# A minibinder for the strand and helix of a bacterial transcriptional regulator

Let's begin with a phenylalanine. It sits on a helix near the end of our target, a transcriptional regulator from Pseudomonadota, where a binder can surround it with nonpolar side chains from both a strand and a helix.

Here is the target sequence, which may be a single domain of the protein: MLDGHLHVGVVPLISPLSGLEYLPLYDEHAQLYCSRGHALFERADGDIAVDEVLAADAVAPSYRLPAEAQARHQELNNSASASDREGMAFLILTGNFIGYLPSHYAADWVAAGMLRPLLPERFHYAIALTIVTRKGRRPNLVLERFLEAVAVS

And here is our starting minibinder, 89 residues long: PPLTQKENFDELASILKAASDNVKVSVKGGIRIAVMKDKKLGVTIRLVLQDGHVMYFIDFDDDGVSVADQEELLKLLLKLHNKFVSNNR

This is the structural model for those sequences.
Amino acid sequence: MLDGHLHVGVVPLISPLSGLEYLPLYDEHAQLYCSRGHALFERADGDIAVDEVLAADAVAPSYRLPAEAQARHQELNNSASASDREGMAFLILTGNFIGYLPSHYAADWVAAGMLRPLLPERFHYAIALTIVTRKGRRPNLVLERFLEAVAVS
Amino acid sequence: PPLTQKENFDELASILKAASDNVKVSVKGGIRIAVMKDKKLGVTIRLVLQDGHVMYFIDFDDDGVSVADQEELLKLLLKLHNKFVSNNR
């Protein structure tokens, strides 16, 4: 619970709390990847069955995620875990695991041909980045100007 | 290689440190926090790295703040926010 002085937070929406308002800012999109060394890498998406992906060894983050993201990780055959996205990427790049990464984070590896997404219309999720404010907060001119500026961007 | 989340945190914390002499950084239980408390600007900003995510919080103090200081604060907040979005998108 945030104290009574908080006016604004910019946070991922993981577990919404009563007494707070959540305004959308943007979504961080994730896709499921394998690396060049993985058995699925050279196969066209049309030749990959969903059940093959669900059976492959996967790495999952050891930290909390929103319900949608958690469900996508939980359906996989998780045989490894990592405590941050750098650890996730390291394990995926070994070729021994599939795993989710934010697509913006994975982009350079995809462009270099080191990672590829697997069935991205099926295996994806989004984490909402939000602006959180307390219901009934005191008016503040700088706050209102800030909110107007960031909601446009 | 893409920024690590600690590097992301450190870049954002540098923005706070450039704006104020009163920024304290601590690490407790795997949570990294930078707190800027600035009486002139009338603000407390907390930058947090927790659970693989960087996030931040702003408290506007109830002290009288000049128009010039309000403009300075708004510029700081927008600089912080724009860098935050750039690093996470």

The structures and binding effects we will discuss are all computed, not measured in a laboratory.

That phenylalanine is the target's F146. The binder's fourth strand pairs with the target strand running from H7 to V10, while its second helix lies against the target's V142, R145 and F146. Farther along, the binder's first helix meets the target's R85 and E86. Each candidate carries one substitution and is compared with the reference, the best design so far.

## The paired strands and their neighbors

We start on the binder's pairing strand with I to F at position 58, and predicted affinity is about the same. The isoleucine touches the target's V8 and F146. Phenylalanine keeps these contacts and reaches L143, but gives up a backbone hydrogen bond to the target's H7, while nearby contacts shuffle. There seems to be room for a ring, though no reward for it, so we keep the starting design.

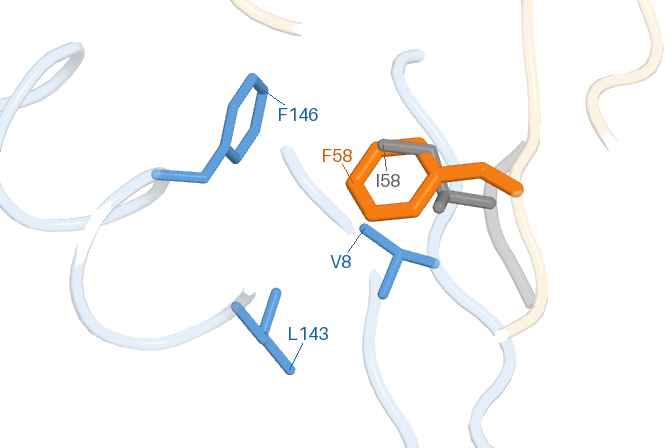
I to F at position 58 beside the target's V8, L143 and F146, with the old side chain gray, the new one orange and target residues blue. Dashes in these pictures mark polar contacts in a single prediction; the text follows the consensus of the predictions, so the two can differ.

Next comes D to E at position 51, which leaves predicted affinity essentially unchanged. In this binder loop, aspartate rests against the target's Y63, whereas the longer glutamate only grazes Y63 and R64. Loosening that contact appears to cost little. The reference stays.

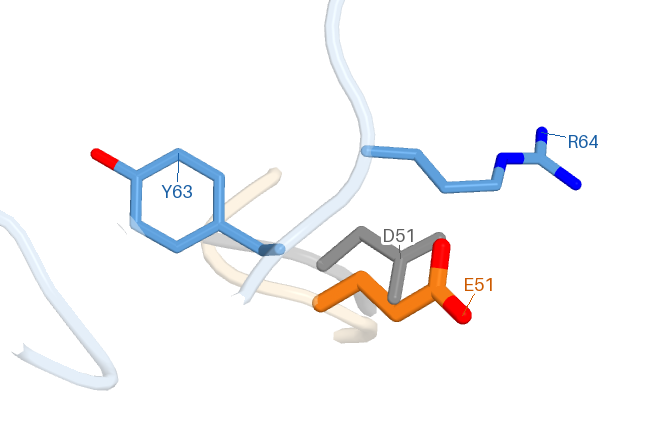
D to E at position 51, with the target's Y63 and R64.

Back on the strand, I to R at position 58 is expected to reduce affinity sharply, and we discard it. Arginine keeps the backbone hydrogen bonds to the target's H7 and V8 and still touches V8 and F146, although the binder's F60 loses the target's V142. Why such a penalty? The likely cause is a charge among nonpolar groups that cannot replace the water it sheds. Isoleucine and phenylalanine both avoid that cost.

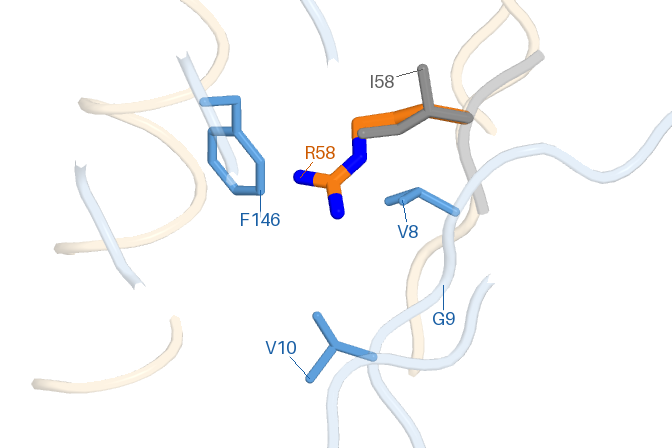
I to R at position 58, among the target's V8, G9, V10 and F146.

With F to L at position 84, on the binder's second helix, predicted affinity hardly moves. The ring lies against the target's V10, while leucine merely brushes V10 and Y26. Some packing from the binder's strand is lost too, and the binder's N88 settles against the target's Y26. The ring looks dispensable, but the reference keeps it.

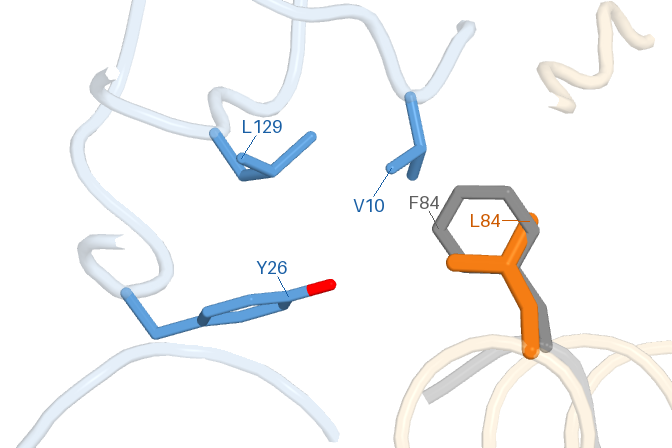
F to L at position 84, near the target's V10, Y26 and L129.

D to M at position 59 is also expected to have little effect on affinity. The binder's aspartate touches the target's H5 and hydrogen-bonds to the backbone of L6 and H7, but sits near the target's negative D3. Methionine gives up both the bonds and the repulsion, and leans on H5 and L6. Those effects may cancel, and we stay with aspartate.

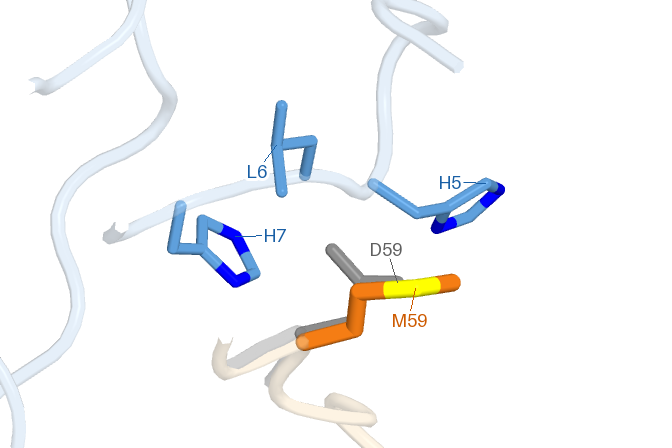
D to M at position 59, alongside the target's H5, L6 and H7.

## The binder's helices and chain ends

Now consider Q to M at position 5, in the binder's first helix. Predicted affinity is higher, and this candidate becomes the reference. Glutamine lies against the target's R85, with a backbone hydrogen bond to E86. Methionine preserves both and adds packing against E86. Charged residues have nonpolar stretches in their side chains, and methionine may suit those better than an amide does.

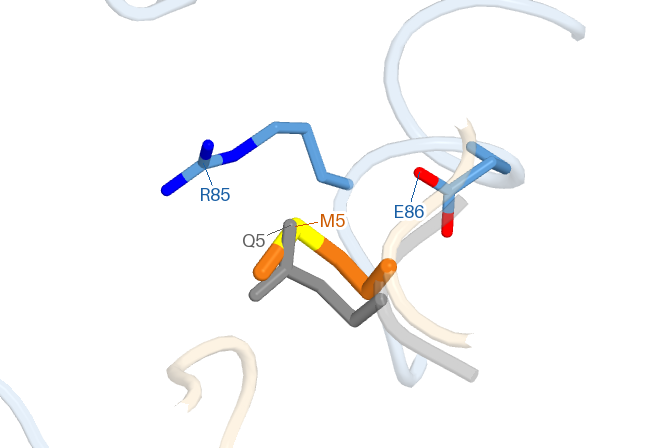
Q to M at position 5, with the target's R85 and E86.

At the other end of the binder, N to R at position 88 is expected to reduce affinity. In the reference, asparagine has backbone hydrogen bonds with the target's Y26 and H104. Arginine retains the one to H104, bonds to Y26 through its side chain instead, and presses against Y26 and L129. It also brings a positive charge near the target's R85. Bulk or repulsion could outweigh the added contacts, so asparagine stays.

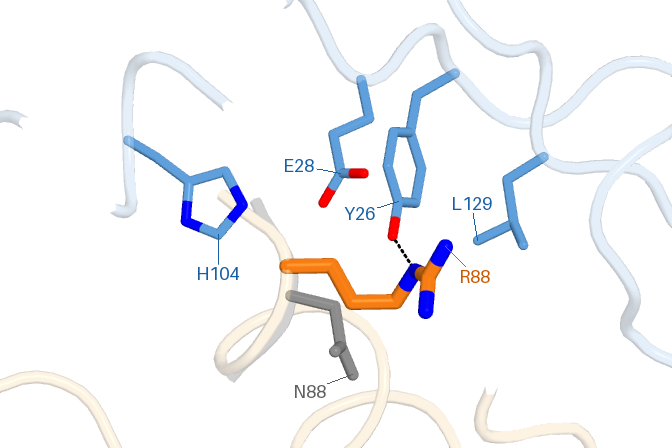
N to R at position 88, with the target's Y26, E28, H104 and L129.

For P to G at position 1, predicted affinity is about level. Neither residue makes a lasting contact with the target, so this fits a free end of the binder. Elsewhere, the binder's L74 slips off the target's V142 without evident cost. We keep proline.

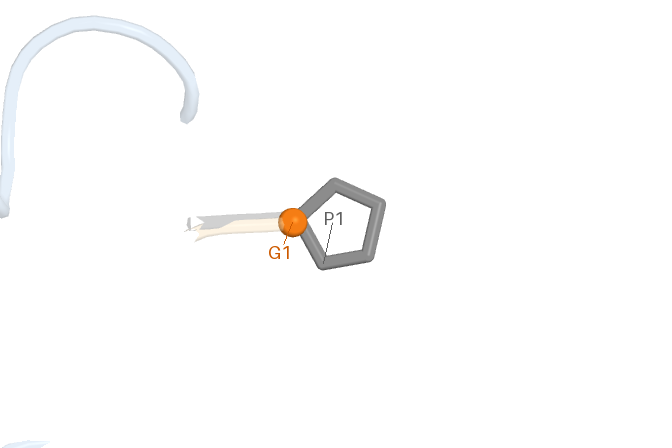
P to G at position 1, with no target residue close enough to be drawn.

Predicted affinity is lower with L to N at position 74, on the binder's second helix. Leucine spans the target's V142, R145 and F146, but asparagine touches only R145. A distant hydrogen bond appears between the binder's H53 and the target's E28, without making up the difference. A polar amide is probably a poor cover for this greasy patch, and we set it aside.

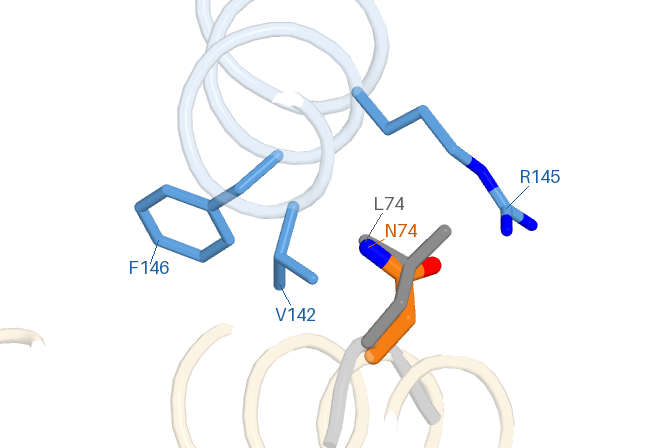
L to N at position 74, facing the target's V142, R145 and F146.

What about L to V at position 74? Predicted affinity is roughly unchanged. Valine also loses the target's F146, but holds V142 and R145, while the binder's H81 picks up the target's V10. Taken with asparagine, this suggests that nonpolar character matters more here than reaching F146. Leucine remains in the reference.

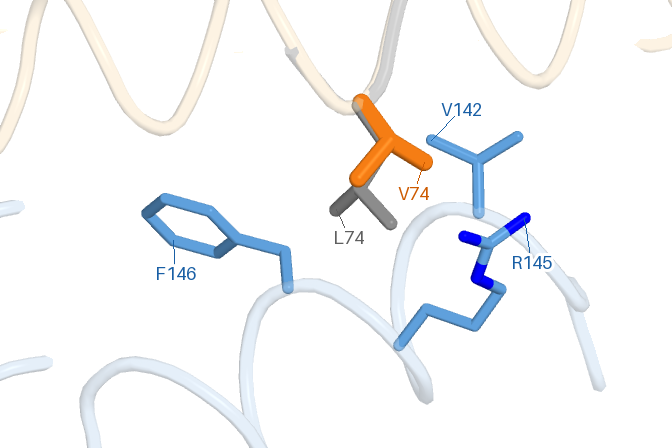
L to V at position 74, facing the target's V142, R145 and F146.

We return to the end of that helix with N to Q at position 88, which is expected to reduce affinity. Glutamine rests on the target's Y26 and keeps the backbone hydrogen bond to H104, but loses the one to Y26. Since glutamine is neutral, charge cannot explain both results at this position. Both replacements are longer than asparagine, so I would infer that the short side chain fits better, and we retain it.

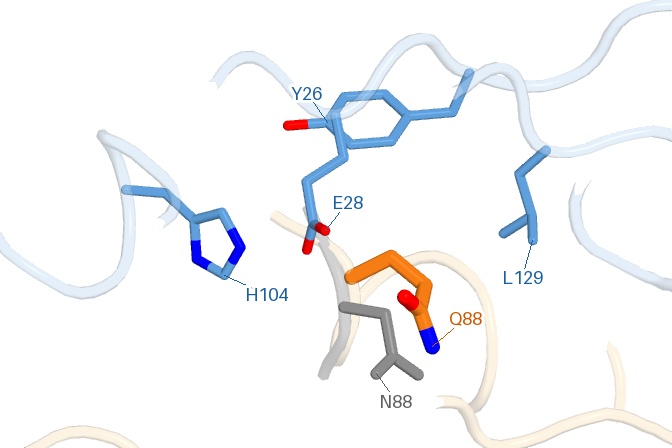
N to Q at position 88, with the target's Y26, E28, H104 and L129.

M to I at position 5 gives about the same predicted affinity as the reference. Isoleucine keeps the backbone hydrogen bond to the target's E86 but no longer packs against R85 or E86, and again the binder's H81 gains the target's V10. So that packing does not fully explain methionine's advantage over glutamine. Being nonpolar may be what counts. Methionine stays.

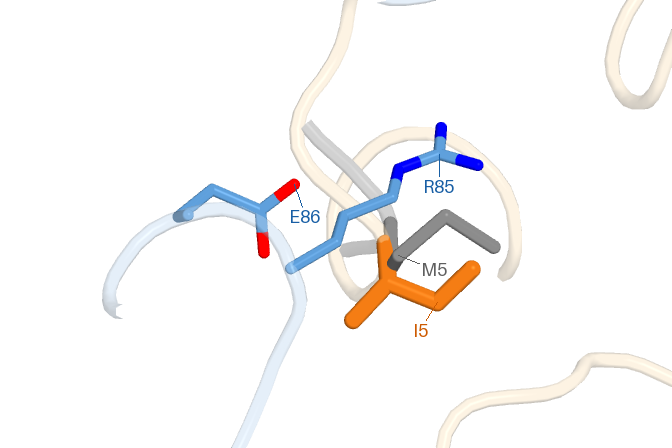
M to I at position 5, with the target's R85 and E86.

## The loop facing Y63 and the rim of the interface

In the loop before the binder's pairing strand, G to D at position 52 is expected to enhance affinity, and we adopt it as the reference. Glycine scarcely reaches the target's Y63 and R85. Aspartate lies against Y63, D84 and R85, hydrogen-bonds to Y63 and to the backbone of R85, and forms a salt bridge with R85. Elsewhere, the binder's H53 bonds to the target's E28, and the binder's H81 meets the target's V10. The target's negative E86 is close by, but well-placed partners for the new carboxylate appear to outweigh that repulsion.

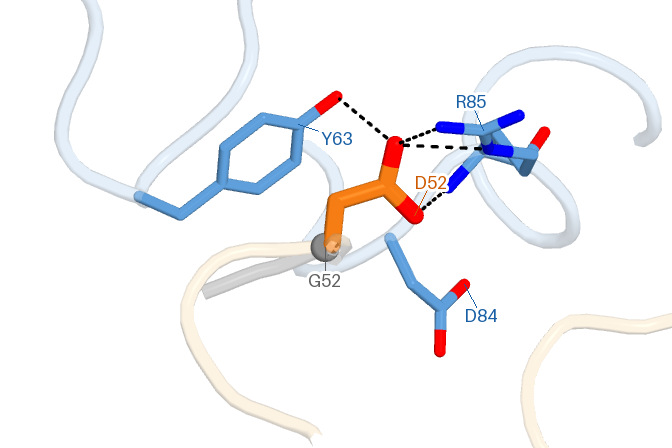
G to D at position 52, with the target's Y63, D84 and R85.

On the strand itself, M to S at position 55 makes little difference to predicted affinity. Methionine covers the target's M1, V11 and P12, while little serine touches only V11. The contacts alone do not explain why this loss is tolerated. We keep methionine.

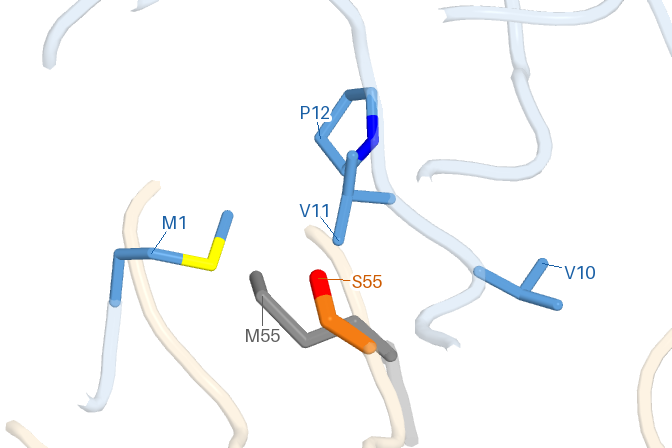
M to S at position 55, beside the target's M1, V10, V11 and P12.

Predicted affinity also holds steady with Q to H at position 50, on the binder's third strand. Glutamine just skims the target's M1, and histidine finds no stable partner. The binder's H81 also lets go of the target's V10. Position 50 seems peripheral, and the reference is unchanged.

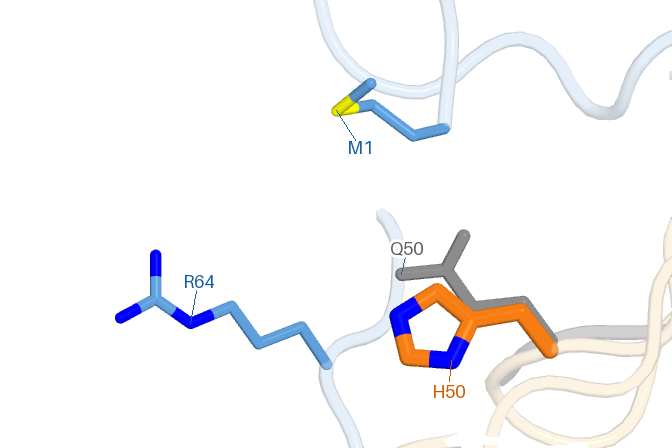
Q to H at position 50, near the target's M1 and R64.

Removing a charge, D to N at position 51, is expected to leave affinity about where it is. In the current reference, this aspartate touches the target's Y63 and R64 and forms a salt bridge with R64. Asparagine keeps only the Y63 contact. Aspartate stays, but notice that a salt bridge can add little, perhaps because water competes for both partners.

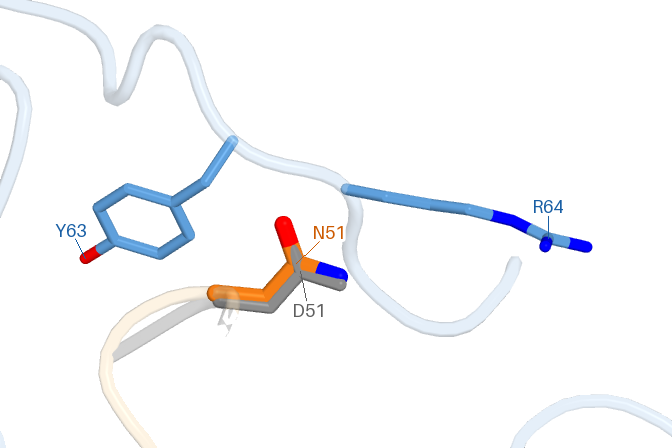
D to N at position 51, with the target's Y63 and R64.

With R to K at position 89, the binder's terminal residue, predicted affinity is similar. Both long, positive side chains rest on the target's Y26, and we keep arginine. The binder's N88 loses its backbone hydrogen bond to Y26 here, so losing that bond is unlikely to be the whole story at position 88.

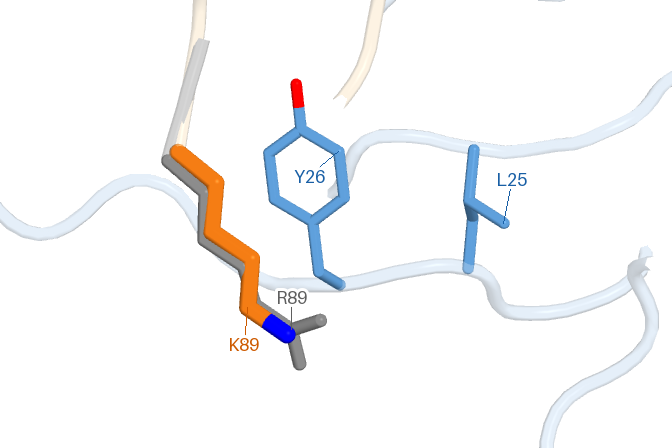
R to K at position 89, near the target's L25 and Y26.

H to Y at position 53, on the pairing strand, produces no clear change in predicted affinity. Like histidine, tyrosine sits against the target's P12 and hydrogen-bonds to E28. It also reaches I127, while the binder's H81 loses the target's V10. Either polar ring seems able to do the job, and histidine stays.

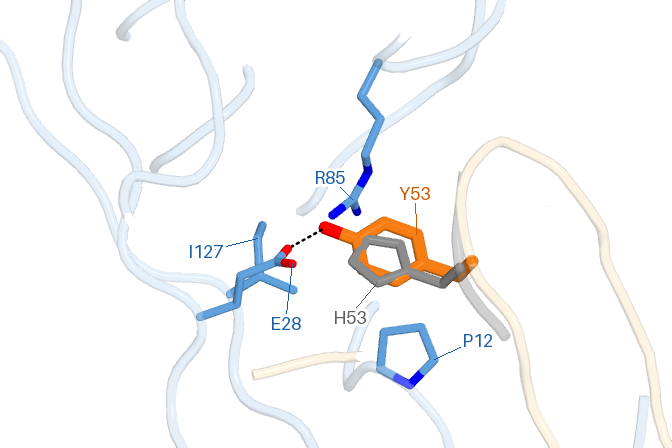
H to Y at position 53, with the target's P12, E28, R85 and I127.

## The interface as a whole

The best design carries two substitutions, Q to M at position 5 and G to D at position 52. Its predicted affinity is much higher than that of the starting design, and its interface is modelled with confidence.

Here is its sequence: PPLTMKENFDELASILKAASDNVKVSVKGGIRIAVMKDKKLGVTIRLVLQDDHVMYFIDFDDDGVSVADQEELLKLLLKLHNKFVSNNR

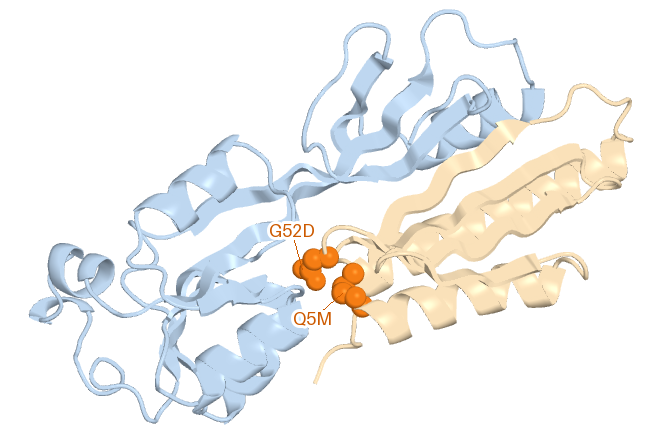
The whole final complex, with the target pale blue, the binder pale orange and the side chains that differ from the start as orange spheres.

So what does this target want? The predictions favor a binder strand paired with the target's H7 to V10, with nonpolar side chains covering the target's V8, V142 and F146. Binder position 58 accepts isoleucine or phenylalanine, and position 74 accepts leucine or valine. The binder's Y56, F57, F60, L77, L78 and H81 also line this core, though none was varied.

Near the target's R85, the predictions favor methionine or isoleucine at binder position 5, and an aspartate at 52 that can engage both Y63 and R85. Beside the target's Y26, they prefer the short asparagine at binder position 88. Binder positions 1, 50, 51, 53, 55, 59, 84 and 89 tolerate the substitutions tried.

What the predictions tell us to avoid is a longer side chain at binder position 88, a polar amide at 74 and, above all, a charge such as arginine at 58, beside the phenylalanine where we began.